# Nanobody design against a Flavobacteriia antibiotic biosynthesis monooxygenase

Target sequence: MTTKVITRLVHLQITIDRCADFEAFVGPRMGRIAAQPGCLGVRLLHGQPGHYFTVSEWVEEKDLEAYRDSSLFAEIWPTVKPWFAAKAEAWTTTQIPF

Starting nanobody, numbered sequentially along the chain: QVKLEESGGGLVQAGRSLRLSCAASEHISSFKFIGWFRQAPGKERESVAVIKPSDDTISYADSVKGRFTISRDNAKKTLYLQMNSLKPEDTAVYYCAALGIDDSTWISWGQGTQVTVSS

Predicted starting complex, target first:
């Protein structure tokens, strides 16, 4: 019996004058996200100025839901949300193997 | 494919202990992750305890911290879950699950072992 790894993609646009604050706040907390039950890993990526992505992998969607309901998420999201330059975008996906 | 087989479940009184075993077809060190999950009647399956063998990272669900201990014997290709101070809420089918080191997509599951905790 097998299931697919779940990949959660999040795109955040952060106002230019708050990018340093965003990285300083979120960066040290990435390890705590990676330690959530059912989390296989997480990466924080920077693209064009102000554009950030997180890529996280989960065993099951319930594990992602538990993280999103966690005190850690409640610490992170309200802190960074005032710095958004645009509405956050997110997708829950599975890999197509080849 | 990775093959996993759980054993050690049963009926026990609250407050007592059980140890679950998961026999794997591969050495434990050859997984990106391996761990225990459980599904209670009428509920979604949830993670209980997981190891990432490459750096020995271990995580536990809050509901089992201090009571359950995950461990492994790489030579015997076996993962263990020591469950102490069992509660009726721990009643569930317990599954072993693993993701191979060269796999980014497919999580393999065992058939499960029933644990029933009576008050």
């Amino acid at each position: 019996m097998t299931t697919k790894v779940i990949t959660r993609l999040v795109h955040l646009q952060i106002t230019i004058d708050r990018c340093a604050d965003f990285e300083a706040f979120v960066g040290p907390r990435m390890g705590r996200i990676a330690a959530q039950p059912g989390c296989l890993g997480v990466r924080l990526l920077h693209g064009q100025p102000g554009h950030y992505f997180t890529v996280s992998e989960w065993v099951e969607e319930k594990d992602l839901e538990a993280y999103r309901d966690s005190s850690l998420f409640a610490e992170i999201w309200p802190t960074v949300k005032p710095w958004f330059a645009a509405k956050a975008e997110a997708w829950t996906t599975t890999q197509i193997p080849f | 494919q990775v093959k996993l087989e759980e054993s050690g479940g049963g009926l026990v009184q609250a407050g007592r202990s059980l140890r679950l075993s998961c026999a794997a077809s591969e050495h434990i060190s050859s997984f990106k992750f391996i761990g225990w999950f459980r599904q209670a009647p009428g509920k979604e399956r949830e993670s209980v305890a997981v190891i990432k063998p490459s750096d020995d990272t271990i995580s536990y669900a809050d509901s089992v911290k201090g009571r359950f201990t995950i461990s492994r014997d790489n030579a015997k290709k076996t993962l263990y879950l020591q469950m102490n101070s069992l509660k009726p809420e721990d009643t569930a089918v317990y599954y072993c699950a693993a993701l191979g080191i060269d796999d980014s997509t497919w999580i393999s599951w065992g058939q499960g072992t029933q644990v029933t905790v009576s008050s």

All structures and outcomes here are computed predictions, not measurements.

## 1. Ser59 to Leu, Leu99 to Ile

The binder's Ser59, in CDR2, grazes target Ala35, Gln36 and Pro37, while Leu99, in CDR3, rests against target Val5 and Leu40. The candidate ranks lower than the starting sequence. Leu59 reaches Ala35, but Ile99 loses Val5, and binder Lys52 and Ser104 also give up contacts. Poorer hydrophobic packing may contribute, though neither mutation is tested alone.

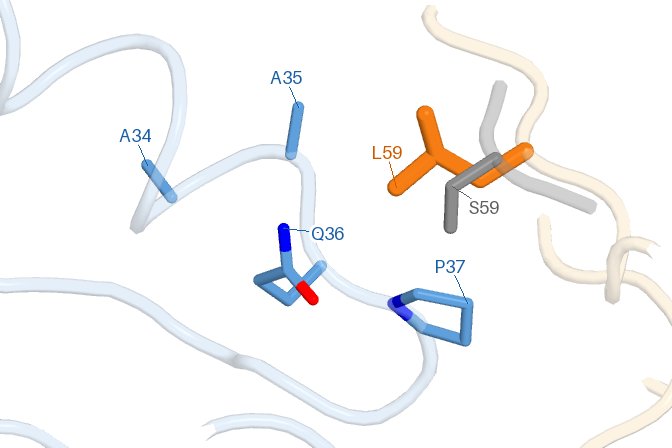
Ser59 to Leu near target Ala34 to Pro37, with the old side chain gray, the new one orange and target residues blue. Only one of the repeated predictions is pictured each time, with dashes for its possible hydrogen bonds; only those that persist from model to model count as bonds in the text.

## 2. Phe33 to Val

Phe33, in CDR1, lies against target Leu40 and Val59. With valine, the ranking is essentially unchanged, and the parent sequence stays. Val33 keeps only Leu40, so the ring's reach to Val59 appears dispensable.

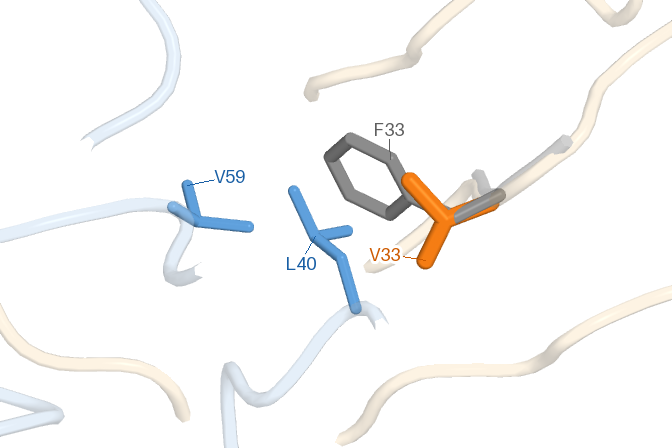
Phe33 to Val beside target Leu40 and Val59.

## 3. Phe33 to Ala

The same ring over target Leu40 and Val59 is cut back to a methyl group. This candidate ranks higher and becomes the parent sequence. Ala33 still touches Leu40, binder Lys32 gains a salt bridge to target Glu57, and binder Glu44 no longer sits near the like-charged target Glu65. Several framework contacts rearrange, suggesting that alanine lets the nanobody settle in a way the bulkier residues do not.

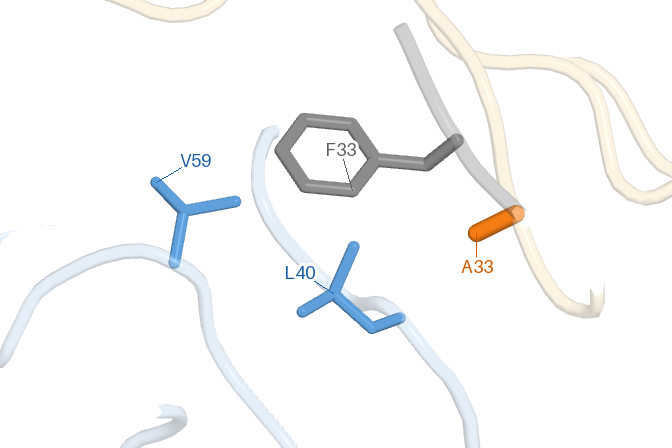
Phe33 to Ala beside target Leu40 and Val59.

## 4. Thr105 to Asn

Thr105, in CDR3, pairs backbone to backbone with target Val5, hydrogen-bonds to Gln95 and touches Gln95 and Pro97. Asparagine ranks far lower. It keeps the hydrogen bonds but loses Pro97, a small change that does not readily explain so large a drop.

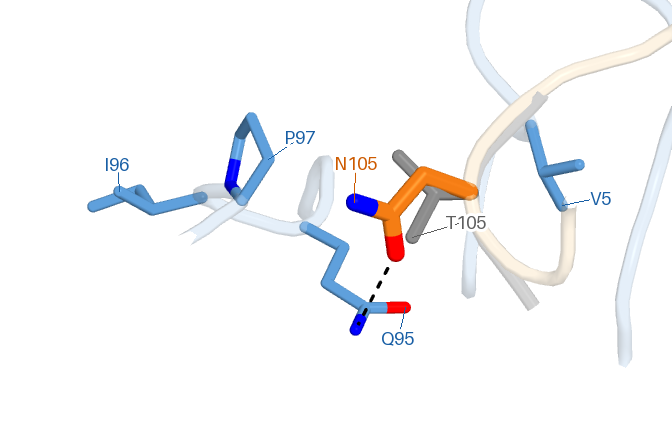
Thr105 to Asn near target Val5, Gln95 and Pro97.

## 5. Ile58 to Tyr, Ser59 to Arg

In CDR2, Ile58 only brushes target Ala35, and Ser59 sits against it. The pair ranks far below the parent sequence. Tyr58 makes little contact, while Arg59 forms salt bridges with target Glu60 and Asp63, close to the positive Lys62. The binder shifts, and its Ala33 and Phe37 leave target Leu40 and Val59. The new charge pairs probably fail to repay that disruption.

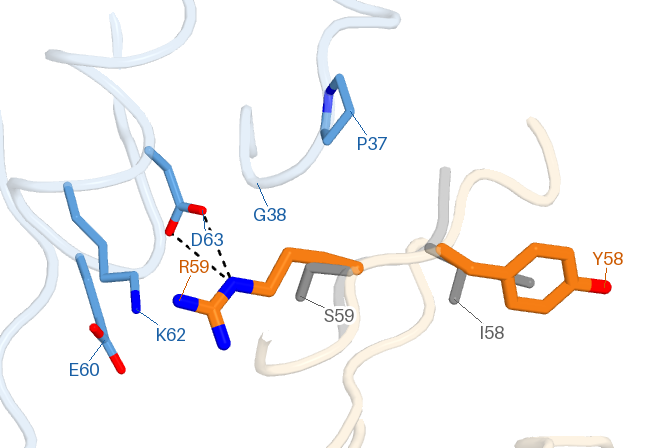
Ser59 to Arg and Ile58 to Tyr near target Pro37, Glu60, Lys62 and Asp63, with the old binder laid onto the new pose.

## 6. Trp106 to Glu

Trp106, in CDR3, covers target Thr3 and Lys4. The candidate ranks lower. Glu106 hydrogen-bonds to target Thr2 and forms no salt bridge with Lys4, while binder Thr105 loses its bond to target Gln95. A broad ring seems to suit this strand better than a carboxylate.

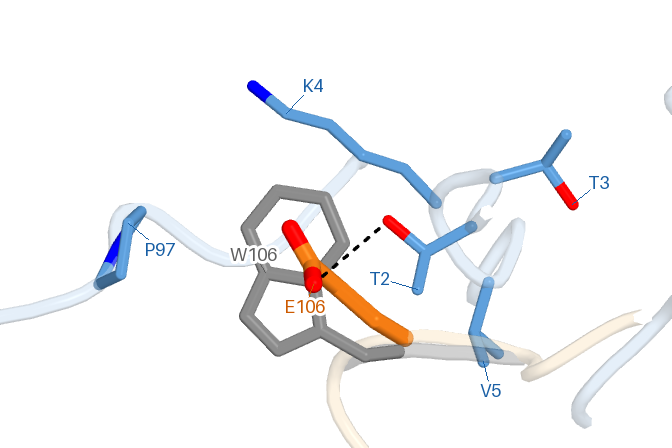
Trp106 to Glu near target Thr2 to Val5 and Pro97.

## 7. Ile58 to Tyr, Thr105 to Gln

Ile58 skims target Ala35, and Thr105 engages target Val5, Gln95 and Pro97. Together the mutations rank much lower. Tyr58 remains peripheral, and Gln105 keeps the backbone pairing and packing but loses the hydrogen bond to Gln95. As with asparagine, a longer side chain may fit poorly at 105, although Tyr58 could share the blame.

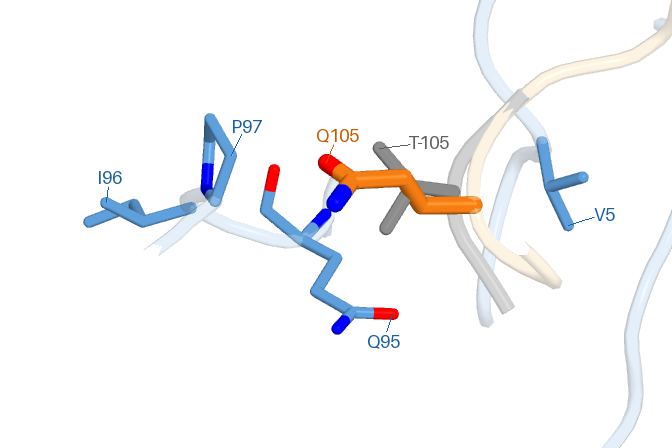
Thr105 to Gln near target Val5, Gln95 and Pro97.

## 8. Ala33 to Ser, Lys52 to Tyr, Leu99 to Ile, Ser104 to His

Ala33 touches target Leu40, and Leu99 touches Val5 and Leu40. Lys52, in CDR2, hydrogen-bonds to the target backbone at Ala34 and Cys39, and Ser104, in CDR3, bonds to target Glu57. The combination ranks far lower. Ser33 and Tyr52 add bonds to the target backbone, but Ile99 again misses Val5, His104 loses the Glu57 bond, and binder Thr57 leaves target Ala34 and Ala35. These losses apparently outweigh the added bonds.

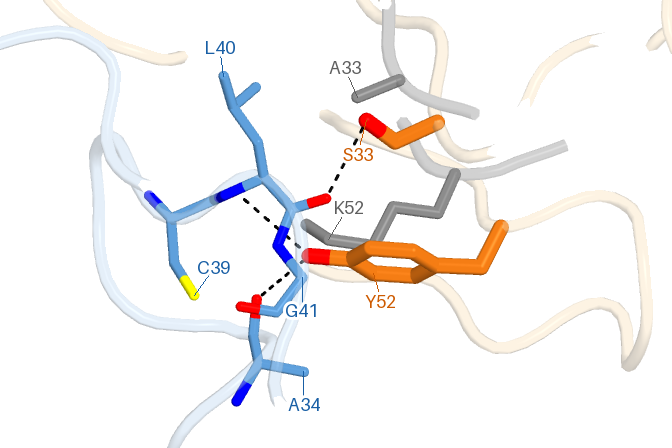
Lys52 to Tyr and Ala33 to Ser near target Ala34, Cys39, Leu40 and Gly41.

## 9. Lys32 to Ala, Trp106 to His

Lys32, in CDR1, forms the salt bridge with target Glu57, and Trp106 lies over target Thr3 and Lys4. This candidate ranks far lower, and no reliable binding arrangement is predicted. Removing the charge, shrinking the ring or both could be responsible.

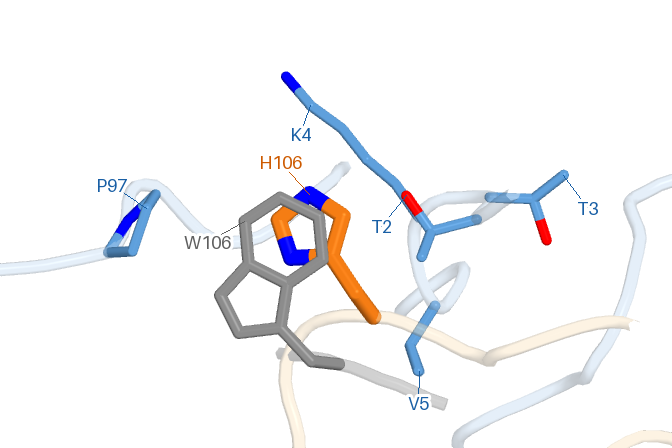
Trp106 to His near target Thr2 to Val5 and Pro97.

## 10. Trp106 to Leu, Ile107 to Phe

Trp106 covers target Thr3 and Lys4. Its CDR3 neighbor Ile107 pairs with the backbone of target Thr3 and nestles among Val5, Leu40 and Val59. The ranking falls far lower, and the binder cannot be placed with confidence. Both replacements are hydrophobic, so shape may matter: phenylalanine could crowd the site, and leucine lacks a flat face.

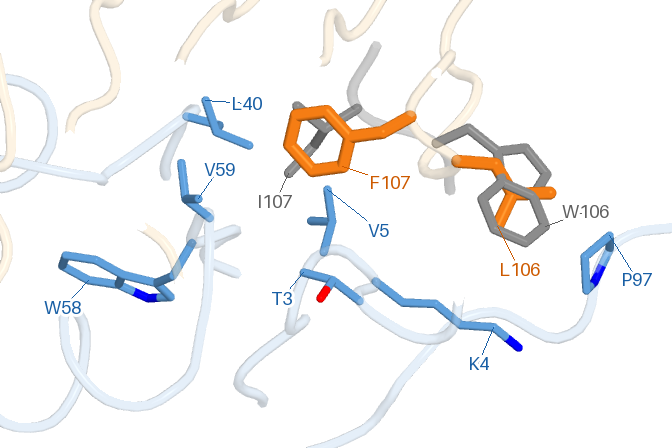
Ile107 to Phe and Trp106 to Leu near target Thr3, Lys4, Val5, Leu40 and Val59.

## 11. Ile107 to Gln

Here only Ile107 changes, at its site among target Val5, Leu40 and Val59. Glutamine ranks far lower. It holds no consistent target contact, and the binder moves, pulling its Ala33 and Phe37 off target Leu40 and Val59. Isoleucine likely anchors the interface in a nonpolar patch that offers little to an amide.

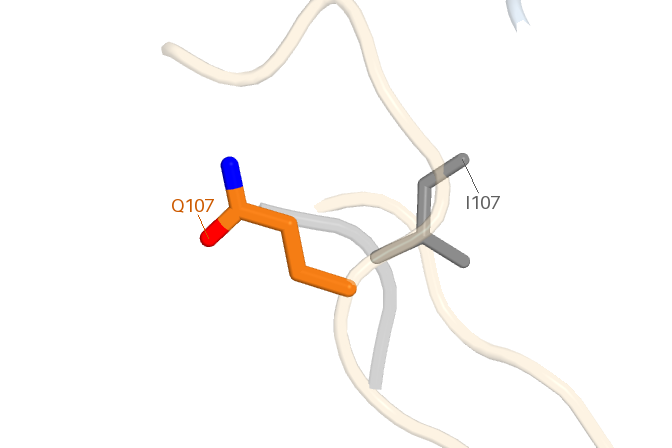
Ile107 to Gln, with the old binder laid onto the new pose and no target residue close enough to draw.

## 12. Lys52 to Gln, Leu99 to Tyr, Ser104 to Arg, Thr105 to Gly

Lys52 bonds to the target backbone at Ala34 and Cys39, and Leu99 touches target Val5 and Leu40. Ser104 bonds to target Glu57, while Thr105 meets Val5, Gln95 and Pro97. The candidate ranks higher, and all four mutations enter the parent sequence.

Tyr99 keeps Val5 and Leu40 and takes over hydrogen bonding to Glu57. Arg104 lies against Pro97, Gly105 bonds to Val5 and Gln95 through its backbone, and Gln52 retains the Ala34 bond. Tyrosine plausibly suits a nonpolar patch with an acidic rim, but the gain belongs to the set as a whole.

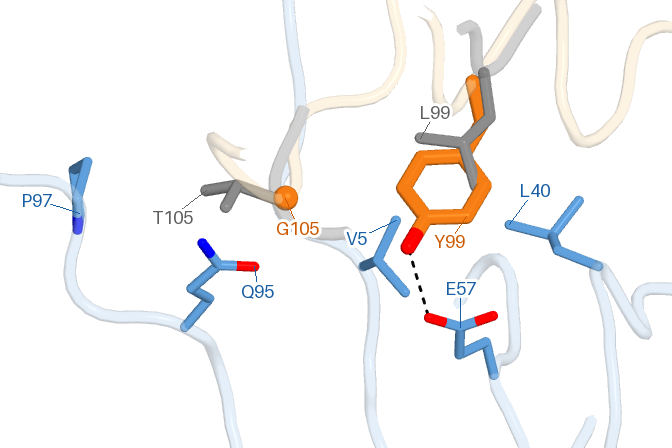
Thr105 to Gly and Leu99 to Tyr near target Val5, Leu40, Glu57, Gln95 and Pro97.

## 13. Val50 to Leu, Gln52 to Lys, Trp106 to Tyr, Ile107 to Asn

In CDR2, Val50 grazes target Cys39 and Leu40, and Gln52 meets Ala34 and Leu40. Trp106 spans target Thr2 to Lys4, and Ile107 fills the hydrophobic patch. The result ranks far lower. Leu50 gains packing, Lys52 regains the Cys39 bond and Tyr106 keeps Thr2 and Lys4. Asn107 adds hydrogen bonds but loses Val5 and Leu40, and the binder's Lys32 salt bridge disappears. Given candidate 11, the polar residue at 107 is the likeliest cause.

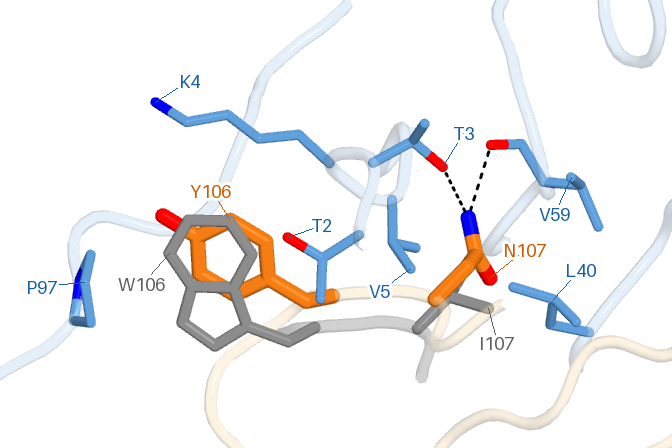
Ile107 to Asn and Trp106 to Tyr near target Thr2 to Val5, Leu40 and Val59.

## 14. Thr57 to Met, Tyr99 to Leu

Thr57, in CDR2, sits against target Ala34 and Ala35, while Tyr99 contacts target Val5, Leu40 and Glu57. This pair ranks much lower. Met57 trades Ala35 for Gly31 on the target helix, and Leu99 keeps only Leu40. Losing tyrosine's reach and hydroxyl probably matters, though methionine may contribute.

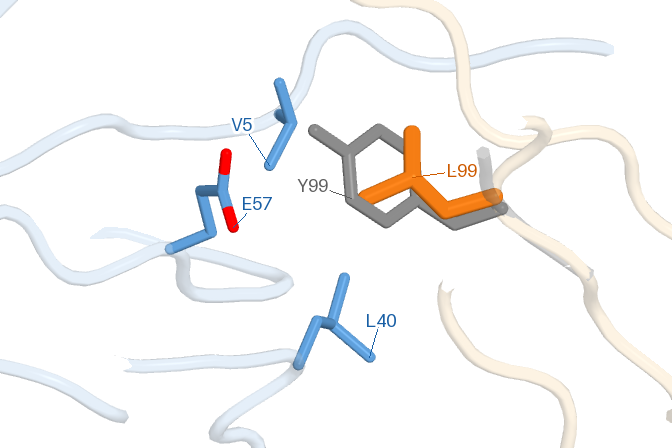
Tyr99 to Leu near target Val5, Leu40 and Glu57.

## 15. Lys32 to Leu, Tyr99 to Glu

Both original residues engage target Glu57, Lys32 by a salt bridge and Tyr99 by a hydrogen bond. The candidate ranks far lower, with no dependable predicted placement. Removing a positive charge and adding a negative one near Glu57 likely turns attraction into repulsion.

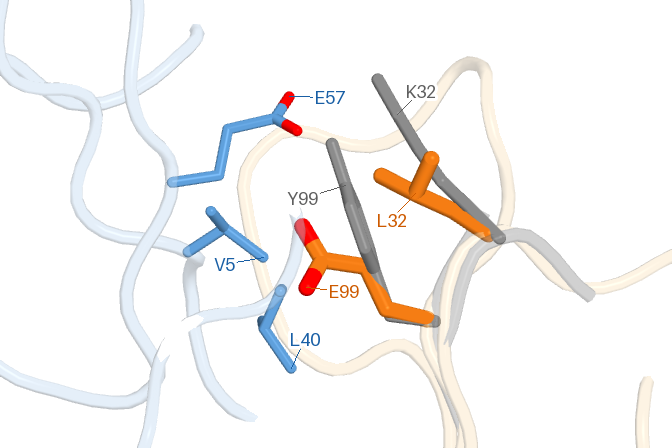
Tyr99 to Glu and Lys32 to Leu near target Val5, Leu40 and Glu57, with the variant laid onto the earlier design's pose.

## 16. Trp106 to Tyr, Ser108 to Phe

In CDR3, Trp106 covers target Thr2, Thr3 and Lys4, while Ser108 hardly reaches Met1 and Thr2. The candidate ranks higher and is carried forward. Tyr106 lies against Lys4 and Pro97, and Phe108 covers Thr2. The rings may cover the target strand better together than tryptophan does alone, though their contributions are not separated.

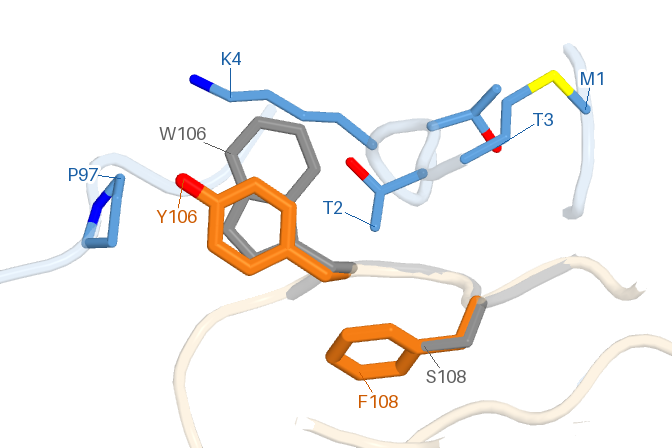
Trp106 to Tyr and Ser108 to Phe near target Met1 to Lys4 and Pro97.

## 17. Tyr99 to Phe

Tyr99 touches target Val5, Leu40 and Glu57, with a hydrogen bond to the last. Phenylalanine ranks about level, so the parent sequence keeps tyrosine. Phe99 preserves the packing without the bond, suggesting that the ring matters more than the hydroxyl.

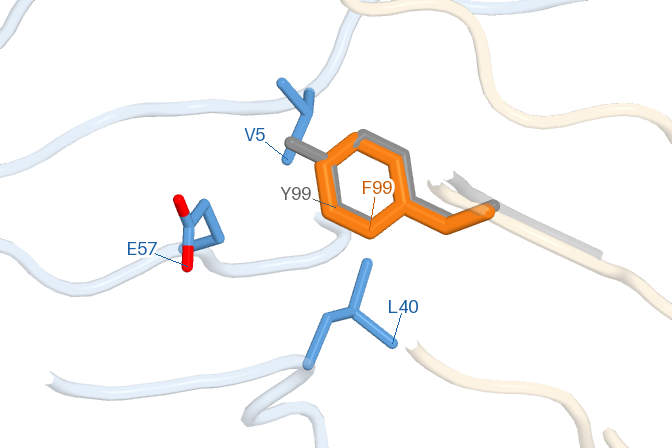
Tyr99 to Phe near target Val5, Leu40 and Glu57.

## Final design and target preferences

Candidate 16 is the best overall, ranking far higher than the start with a confidently predicted interface. It carries the mutations to Ala33, Gln52, Tyr99, Arg104, Gly105, Tyr106 and Phe108.

Final sequence: QVKLEESGGGLVQAGRSLRLSCAASEHISSFKAIGWFRQAPGKERESVAVIQPSDDTISYADSVKGRFTISRDNAKKTLYLQMNSLKPEDTAVYYCAAYGIDDRGYIFWGQGTQVTVSS

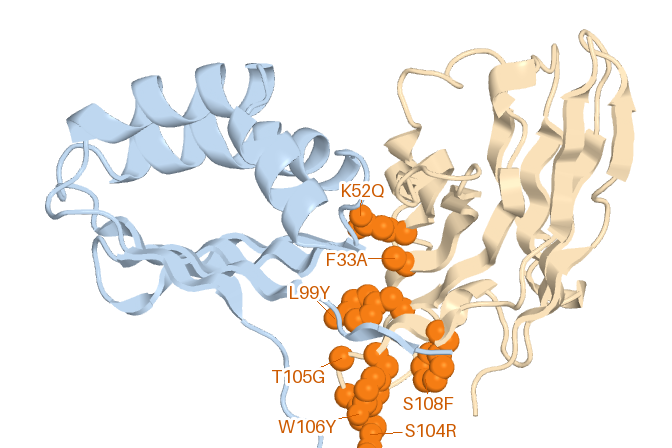
The final complex, with the target pale blue, the binder pale orange and side chains that differ from the start as orange spheres.

The predictions favor a binder that covers the target's Val5, Leu40 and Val59 with Ile107, an aromatic ring at 99 and a small alanine at 33. Binder Gly105, Ile107 and Trp109 pair with the target backbone at Val5, Thr3 and Met1, flanked by rings at 106 and 108. At the edges, binder Lys32 and Arg45 complement target Glu57 and Glu60, while Gln52, Thr57 and Ser59 meet the target helix at Ala34 and Ala35.

The predictions disfavor polar residues at binder position 107, glutamate at 106 and asparagine at 105. Combinations that remove Lys32 or enlarge positions 57 to 59 also rank lower. Extra hydrogen bonds and salt bridges are not predicted to compensate for losing hold of the hydrophobic patch.